Side-chain substitutions in a minibinder against a Sphingomonas gene transfer agent family protein

A binder at this site had to cover exposed hydrophobic side chains while accommodating the charged and polar groups among them, on a surface that was part helix and part loop. The target was a gene transfer agent family protein from Sphingomonas, possibly a single domain of it, and the binder was a helical protein of 86 residues. All structures and binding outcomes described here came from computational prediction rather than measurement.

Target sequence: MATPIGGVRFEAGGRTRSLRFTTNALCMAEEALDKRVIEIATELEMGVGVRTLRTLFWAGGDDQQATMAQVGDLIDEIGVRKATELALDAFAAAFPVTEGKGGGEANPQ

Starting binder sequence: DSREARREFRRLLRFIRDNPDASYRELIRRIAEEIRDIFKENGREAKRQAREFLRDIKRERREFSEDQRKPLDSLDRLIVIFINIS

This is the structural model for those sequences.
């Protein structure tokens, strides 16, 4: 039932897991990839970067004991396409569009 | 100019429409480069106008073909990230 604040949940390895890009997780990912957040997100949108995907699941995952190999095994279980969708959803959750309209204007759509 | 950034963002909508045969990678790479340049040249005003542009994207999404909605959704997501990091 519970949705992680600023993240997403998914089923893998026989349990419910979460992926959440806190500031620290994003810093970890930037350092590991030697890229800025926007470059990482752009790469994901382009549909490439299995190393990037694994790094993001490592940095934002809920298992701080996981090795890169174990994170890779999780992605193999989920599938690269689904993992990419989860990462994009987690990015969206980490960067809300704020100040306050969320569609509160007279937008008829 | 008070509306310059939004006009530049809107050129990206035309860019997506005008390039139905472009590779997805090339399209996204170019979109990200243009967003960065718009933010760099327009400072904080780019941030304000990007929020208005997000509403433009939502409003106009139905006018795009199914195949063109994917890069449009990528544009939306990249704009959101730029707003938050700028």
């Amino acid at each position: 039932m519970a949705t992680p604040i600023g993240g997403v949940r998914f089923e893998a390895g026989g349990r419910t897991r979460s992926l959440r890009f806190t500031t620290n997780a994003l810093c970890m990912a930037e350092e590991a990839l030697d890229k800025r957040v926007i470059e990482i997100a752009t790469e994901l949108e382009m549909g490439v970067g299995v190393r990037t995907l694994r790094t993001l699941f490592w940095a934002g995952g809920d298992d701080q004991q996981a090795t890169m190999a174990q994170v890779g095994d999780l992605i193999d279980e989920i599938g690269v396409r689904k993992a990419t969708e989860l990462a994009l959803d987690a990015f969206a959750a980490a960067f809300p569009v704020t100040e306050g309209k969320g569609g509160g204007e007279a937008n008829p759509q | 100019d008070s509306r310059e950034a939004r006009r530049e963002f809107r050129r990206l909508l035309r860019f997506i429409r005008d390039n139905p045969d472009a590779s997805y990678r090339e399209l996204i790479r170019r979109i990200a480069e243009e967003i960065r340049d718009i933010f760099k040249e327009n400072g904080r005003e780019a941030k304000r106008q990007a929020r208005e542009f997000l509403r433009d994207i939502k409003r106009e999404r139905r006018e795009f073909s199914e195949d063109q909605r994917k890069p449009l959704d990528s544009l939306d997501r990249l704009i959101v990230i730029f707003i938050n990091i700028s």

In the starting model, binder helix 2 lay against target T42, E45, M46 and V48. Helix 4 ran across target I38, A41, T42 and E45 and reached the loop bearing F95 and V97, which helix 3 also met. Each step made one or more substitutions in the reference, meaning the best design up to that point.

Step 1 changed Y to K at position 24 of the binder, in helix 2, where the tyrosine had only grazed target E45. The variant ranked lower. The lysine found no lasting partner, despite the nearby carboxylate, and the binder shifted. Binder I81 and I85 picked up target F91 and V37, respectively, while R25 left target M46, and F82 and I85 left target I38. The ring may have helped seat helix 2 in a way that a flexible, charged chain could not.

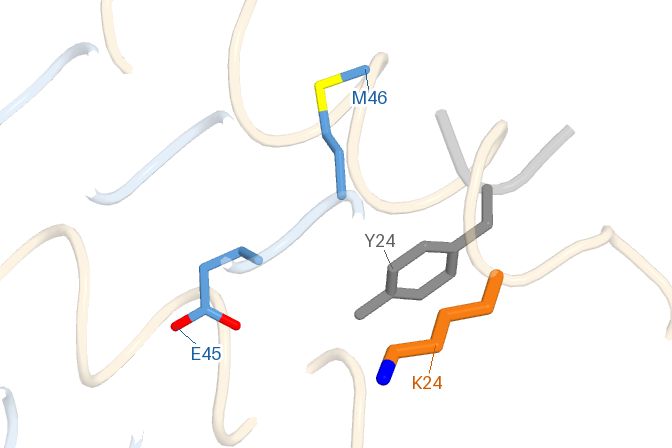
Y to K at position 24 beside target E45 and M46, with the old side chain in gray, the new one in orange and target residues in blue. Throughout, dashed lines are the polar contacts of just the one model drawn; the discussion ignores those that don't recur across predictions.

Step 2 substituted R to L at position 55, in helix 3, where the arginine had no persistent contact with the target. Computed binding was essentially unchanged. The leucine made no lasting contact either, so the added hydrophobic surface apparently had nothing to bury itself against.

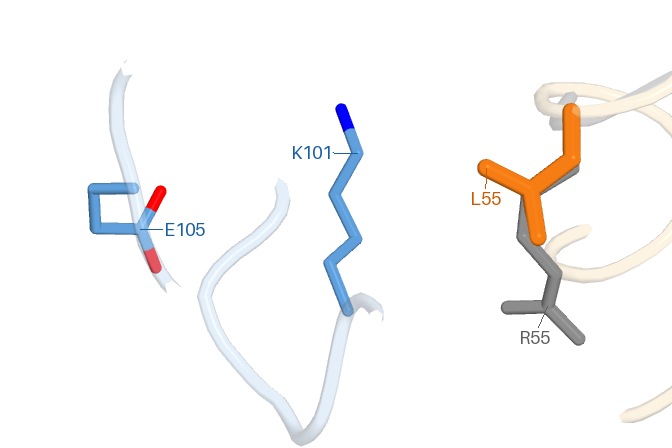
R to L at position 55, shown with target K101 and E105.

Step 3 combined R to M at position 25 with R to K at position 55. Binder R25, in helix 2, had rested against target M46 and V48, whereas R55 had no stable partner. The pair ranked level with the reference. The methionine kept the contact with M46 but not V48, and the lysine remained unengaged. This suggested that neither the charge at position 25 nor its reach to V48 was essential.

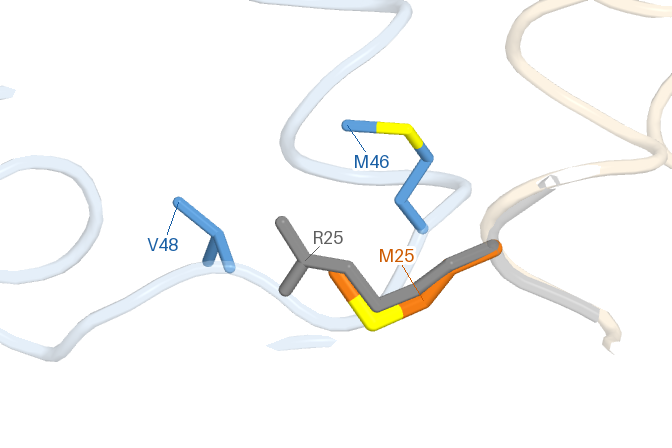
R to M at position 25, with target M46 and V48.

Step 4 paired R to L at position 25 with R to A at position 51. The first arginine had lain against target M46 and V48, and the second, in helix 3, had brushed target T98 and K101. Computed binding went down. The leucine retained M46, the alanine had no lasting contact, and the binder moved so that its L78 no longer met target E45. Either a branched side chain at 25 or the truncation at 51 could have unsettled the pose.

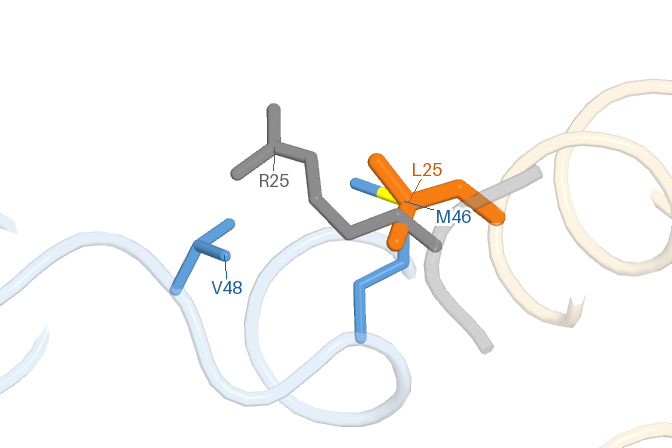
R to L at position 25, with target M46 and V48.

Step 5 changed L to V at position 78, in helix 4, where the leucine had nestled against target A41, T42 and E45. The substitution was predicted to diminish binding sharply. The model could no longer place the binder reliably, so no new contacts could be assigned. Valine is shorter, branches close to the backbone and is less suited to helices, and it probably failed to fill the space that leucine had occupied.

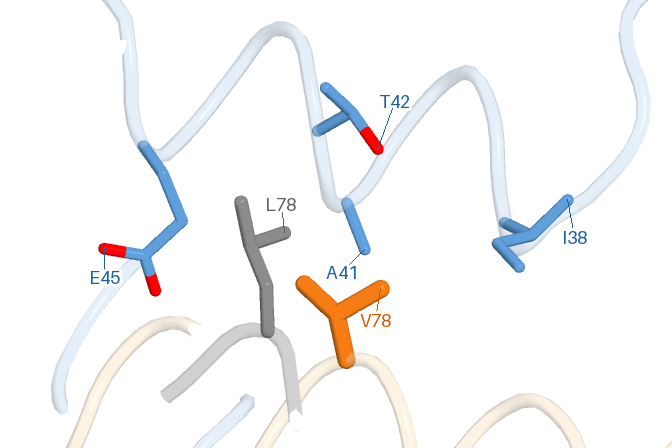
L to V at position 78, among target I38, A41, T42 and E45.

Step 6 introduced R to A at position 25 and R to L at position 62. Binder R25 had contacted target M46 and V48, while R62, in helix 3, had no regular contact with the target. This variant ranked higher and became the reference, with both substitutions carried forward. The alanine still touched M46, and the leucine remained out of contact. A small residue may have let helix 2 settle more comfortably, or the leucine may have acted within the binder, but the contacts did not explain the gain and neither change was tested alone.

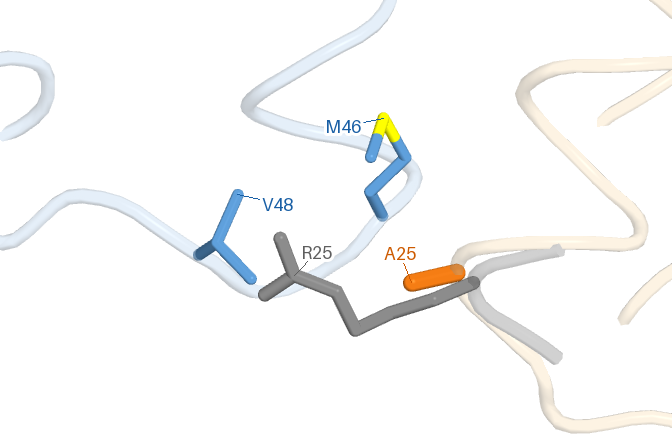
R to A at position 25, with target M46 and V48.

Step 7 combined I to P at position 28 with R to H at position 51. Binder I28, in helix 2, had pressed against target E45 and M46, and R51 had skimmed target V97 and T98. Together they were predicted to diminish binding. Both new residues kept the same partners, but binder A25 lost target M46 and binder S74 lost its close packing against target E45. Proline lacks the amide hydrogen needed within a helix and could have distorted helix 2. However, both variants that replaced R51 ranked lower, so that position remained a possible cause.

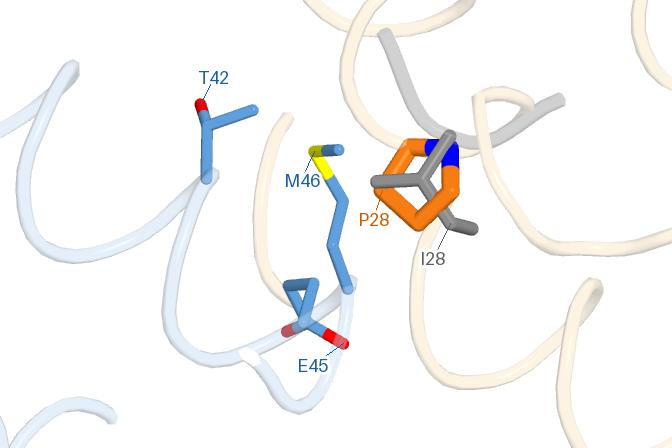
I to P at position 28, with target T42, E45 and M46.

Step 8 substituted V to A at position 80, in helix 4, where the valine had sat against F95 and V97 of the target loop. Computed binding went up, and the variant became the reference. The alanine touched those residues only lightly, while binder I83 gained target V97 and binder I85 lost target I38. Removing bulk plausibly allowed the loop to lie differently along helix 4, and alanine's strong helical preference may also have helped.

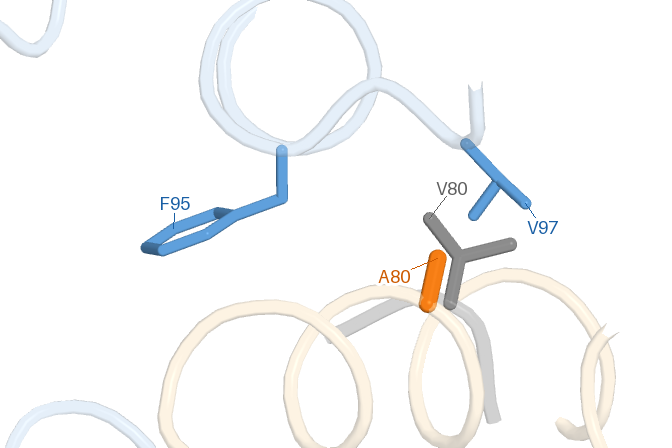
V to A at position 80, with target F95 and V97.

Step 9 changed A to S at position 25, where the alanine had been in contact with target M46. The ranking hardly moved, and the alanine was retained. The serine met M46 as well and formed no new hydrogen bond to the target, suggesting that a small side chain served here with or without a hydroxyl.

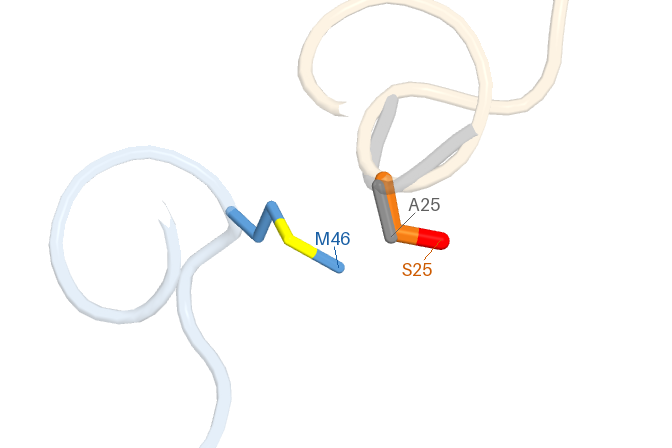
A to S at position 25, next to target M46.

Step 10 substituted Y to H at position 24, where the tyrosine now made glancing contact with target E45 and M46. The substitution was predicted to boost binding and was carried forward in a new reference. The histidine formed a hydrogen bond to the backbone of E45 and rested against M46, and binder R29 also came into contact with M46. The compact imidazole seemed to offer both a flat face for the methionine and a well-placed donor for the backbone carbonyl, a combination that neither tyrosine nor lysine had achieved.

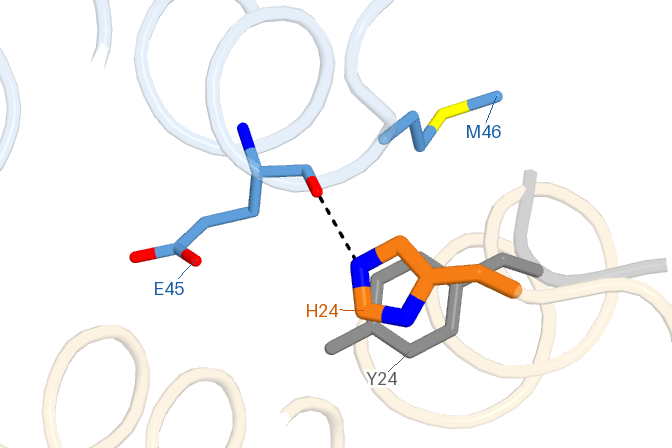
Y to H at position 24, with target E45 and M46.

Step 11 changed L to R at position 78, where the leucine of the current reference lay against target A41 and E45. Computed binding went down steeply. No dependable arrangement of the complex emerged. Although arginine could in principle pair with E45, its long, charged side chain was probably a poor match for a space that suited leucine.

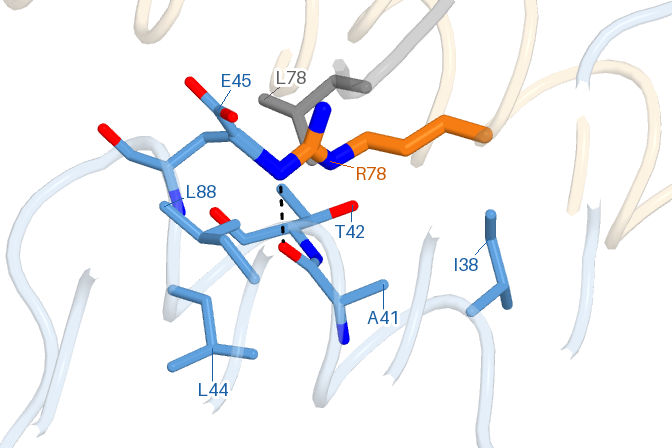
L to R at position 78, among target I38, A41, T42, L44, E45 and L88.

Step 12 made two substitutions, R to E at position 29 and R to G at position 55. Binder R29, in helix 2, had touched target M46, and R55 by now formed a salt bridge with target E99. The variant ranked about the same, and neither change was kept. The glutamate preserved the M46 contact, presumably through its methylene groups, while the glycine gave up the salt bridge. Unless the two effects cancelled, that ion pair contributed little, as is common for those exposed to solvent.

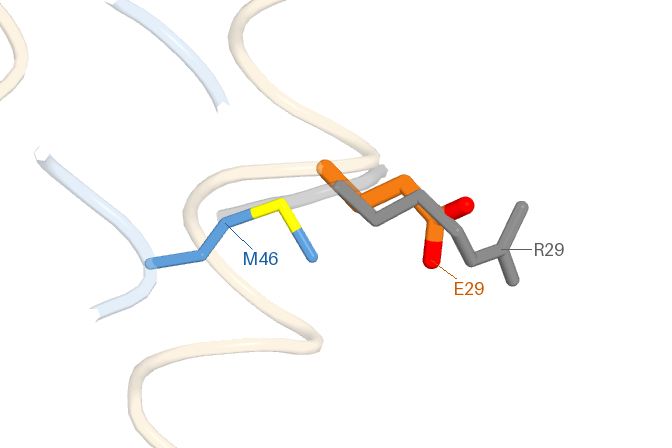
R to E at position 29, beside target M46.

Step 13 substituted L to Q at position 78, again replacing the leucine that met target A41 and E45. The design ranked far lower. The glutamine instead contacted target I38 and formed a hydrogen bond to T42, while binder H24 lost both its backbone bond to E45 and its contact with M46. The new hydrogen bond evidently did not compensate. Taken with valine and arginine, this implied that the position needed both the shape and the nonpolar character of leucine.

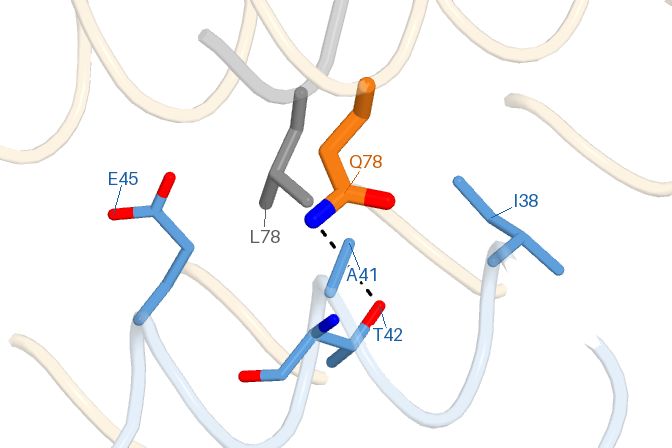
L to Q at position 78, among target I38, A41, T42 and E45.

Step 14 changed L to V at position 54, in helix 3, where the leucine had leaned on target V97. Computed binding held steady, and the reference was unchanged. The valine only just reached V97, and binder R51 lost its own contact with that residue. The same shortening had been costly at position 78, so helix 3 appeared to play a more peripheral part.

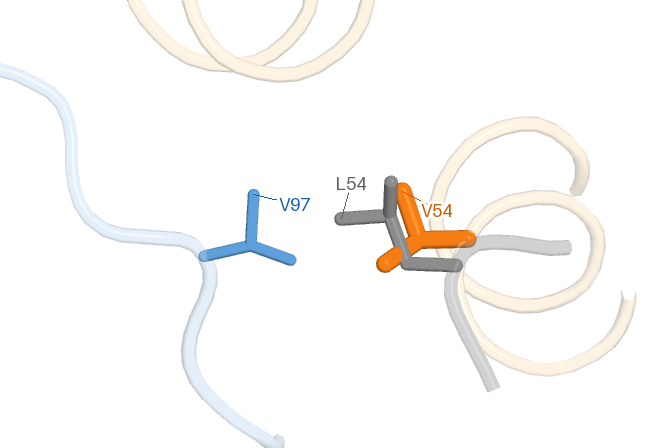
L to V at position 54, next to target V97.

Step 15 substituted I to D at position 81, in helix 4, where the isoleucine had bridged target I38 and F95. A large drop in computed binding followed. The prediction gave no trustworthy placement for the binder. The likely cause was the loss of hydrophobic packing, together with the cost of stripping water from a carboxylate between nonpolar side chains.

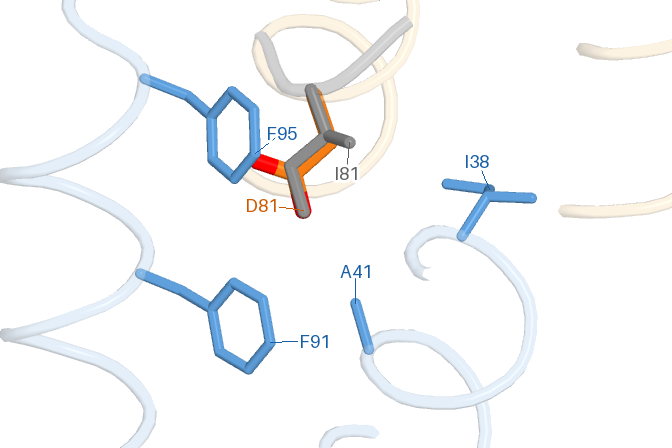
I to D at position 81, with the variant laid onto the earlier design's pose beside target I38, A41, F91 and F95.

Step 16 paired A to G at position 50 with N to Q at position 84. Binder A50, in helix 3, had no lasting target contact, whereas N84, in helix 4, lay against target F95 and formed hydrogen bonds to the backbone of F95 and P96. The combination ranked lower. The glycine made no stable contact, and the glutamine kept the packing and the bond to P96 but lost the bond to F95, while binder I85 regained target I38. The longer amide may have fitted the loop backbone less well, or the glycine may have loosened helix 3, and the two effects could not be separated.

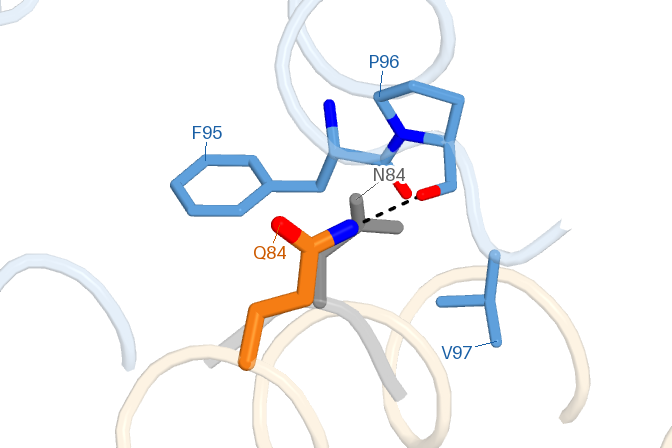
N to Q at position 84, with target F95, P96 and V97.

The best design overall was the reference established in step 10. It carried Y to H at position 24, R to A at position 25, R to L at position 62 and V to A at position 80. It ranked far higher than the starting design, and its interface was predicted with confidence.

Final binder sequence: DSREARREFRRLLRFIRDNPDASHAELIRRIAEEIRDIFKENGREAKRQAREFLRDIKRERLEFSEDQRKPLDSLDRLIAIFINIS

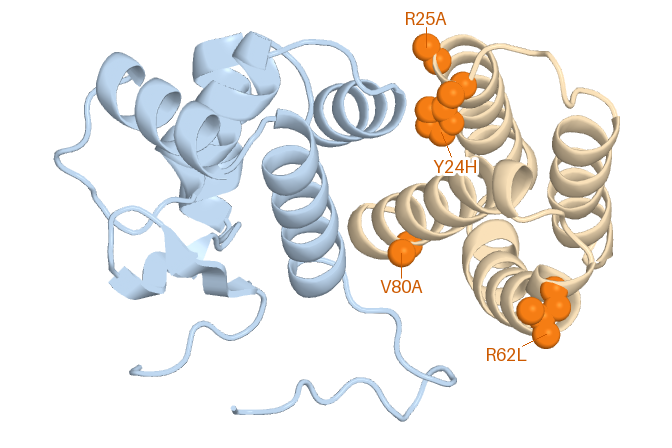
The whole final complex, with the target in pale blue, the binder in pale orange and the side chains that differ from the start as orange spheres.

The predictions favored a nonpolar center on binder helix 4, with leucine at 78 against target A41 and E45 and isoleucine at 81 between target I38 and F95. Alanine was preferred to valine at 80, beside the target loop. On helix 2, they favored histidine at 24, which engaged both the E45 backbone and M46, and accepted a small residue at 25. Binder S74 and R77 supplied polar partners for target E45, although neither was varied. Isoleucine at 28 and the backbone-binding asparagine at 84 appeared worth keeping, on the weaker evidence of paired substitutions, while positions 29, 54 and 55 tolerated the replacements tried. The changes most clearly to be avoided were a shorter, polar or charged residue at 78, an acidic residue at 81 and lysine at 24.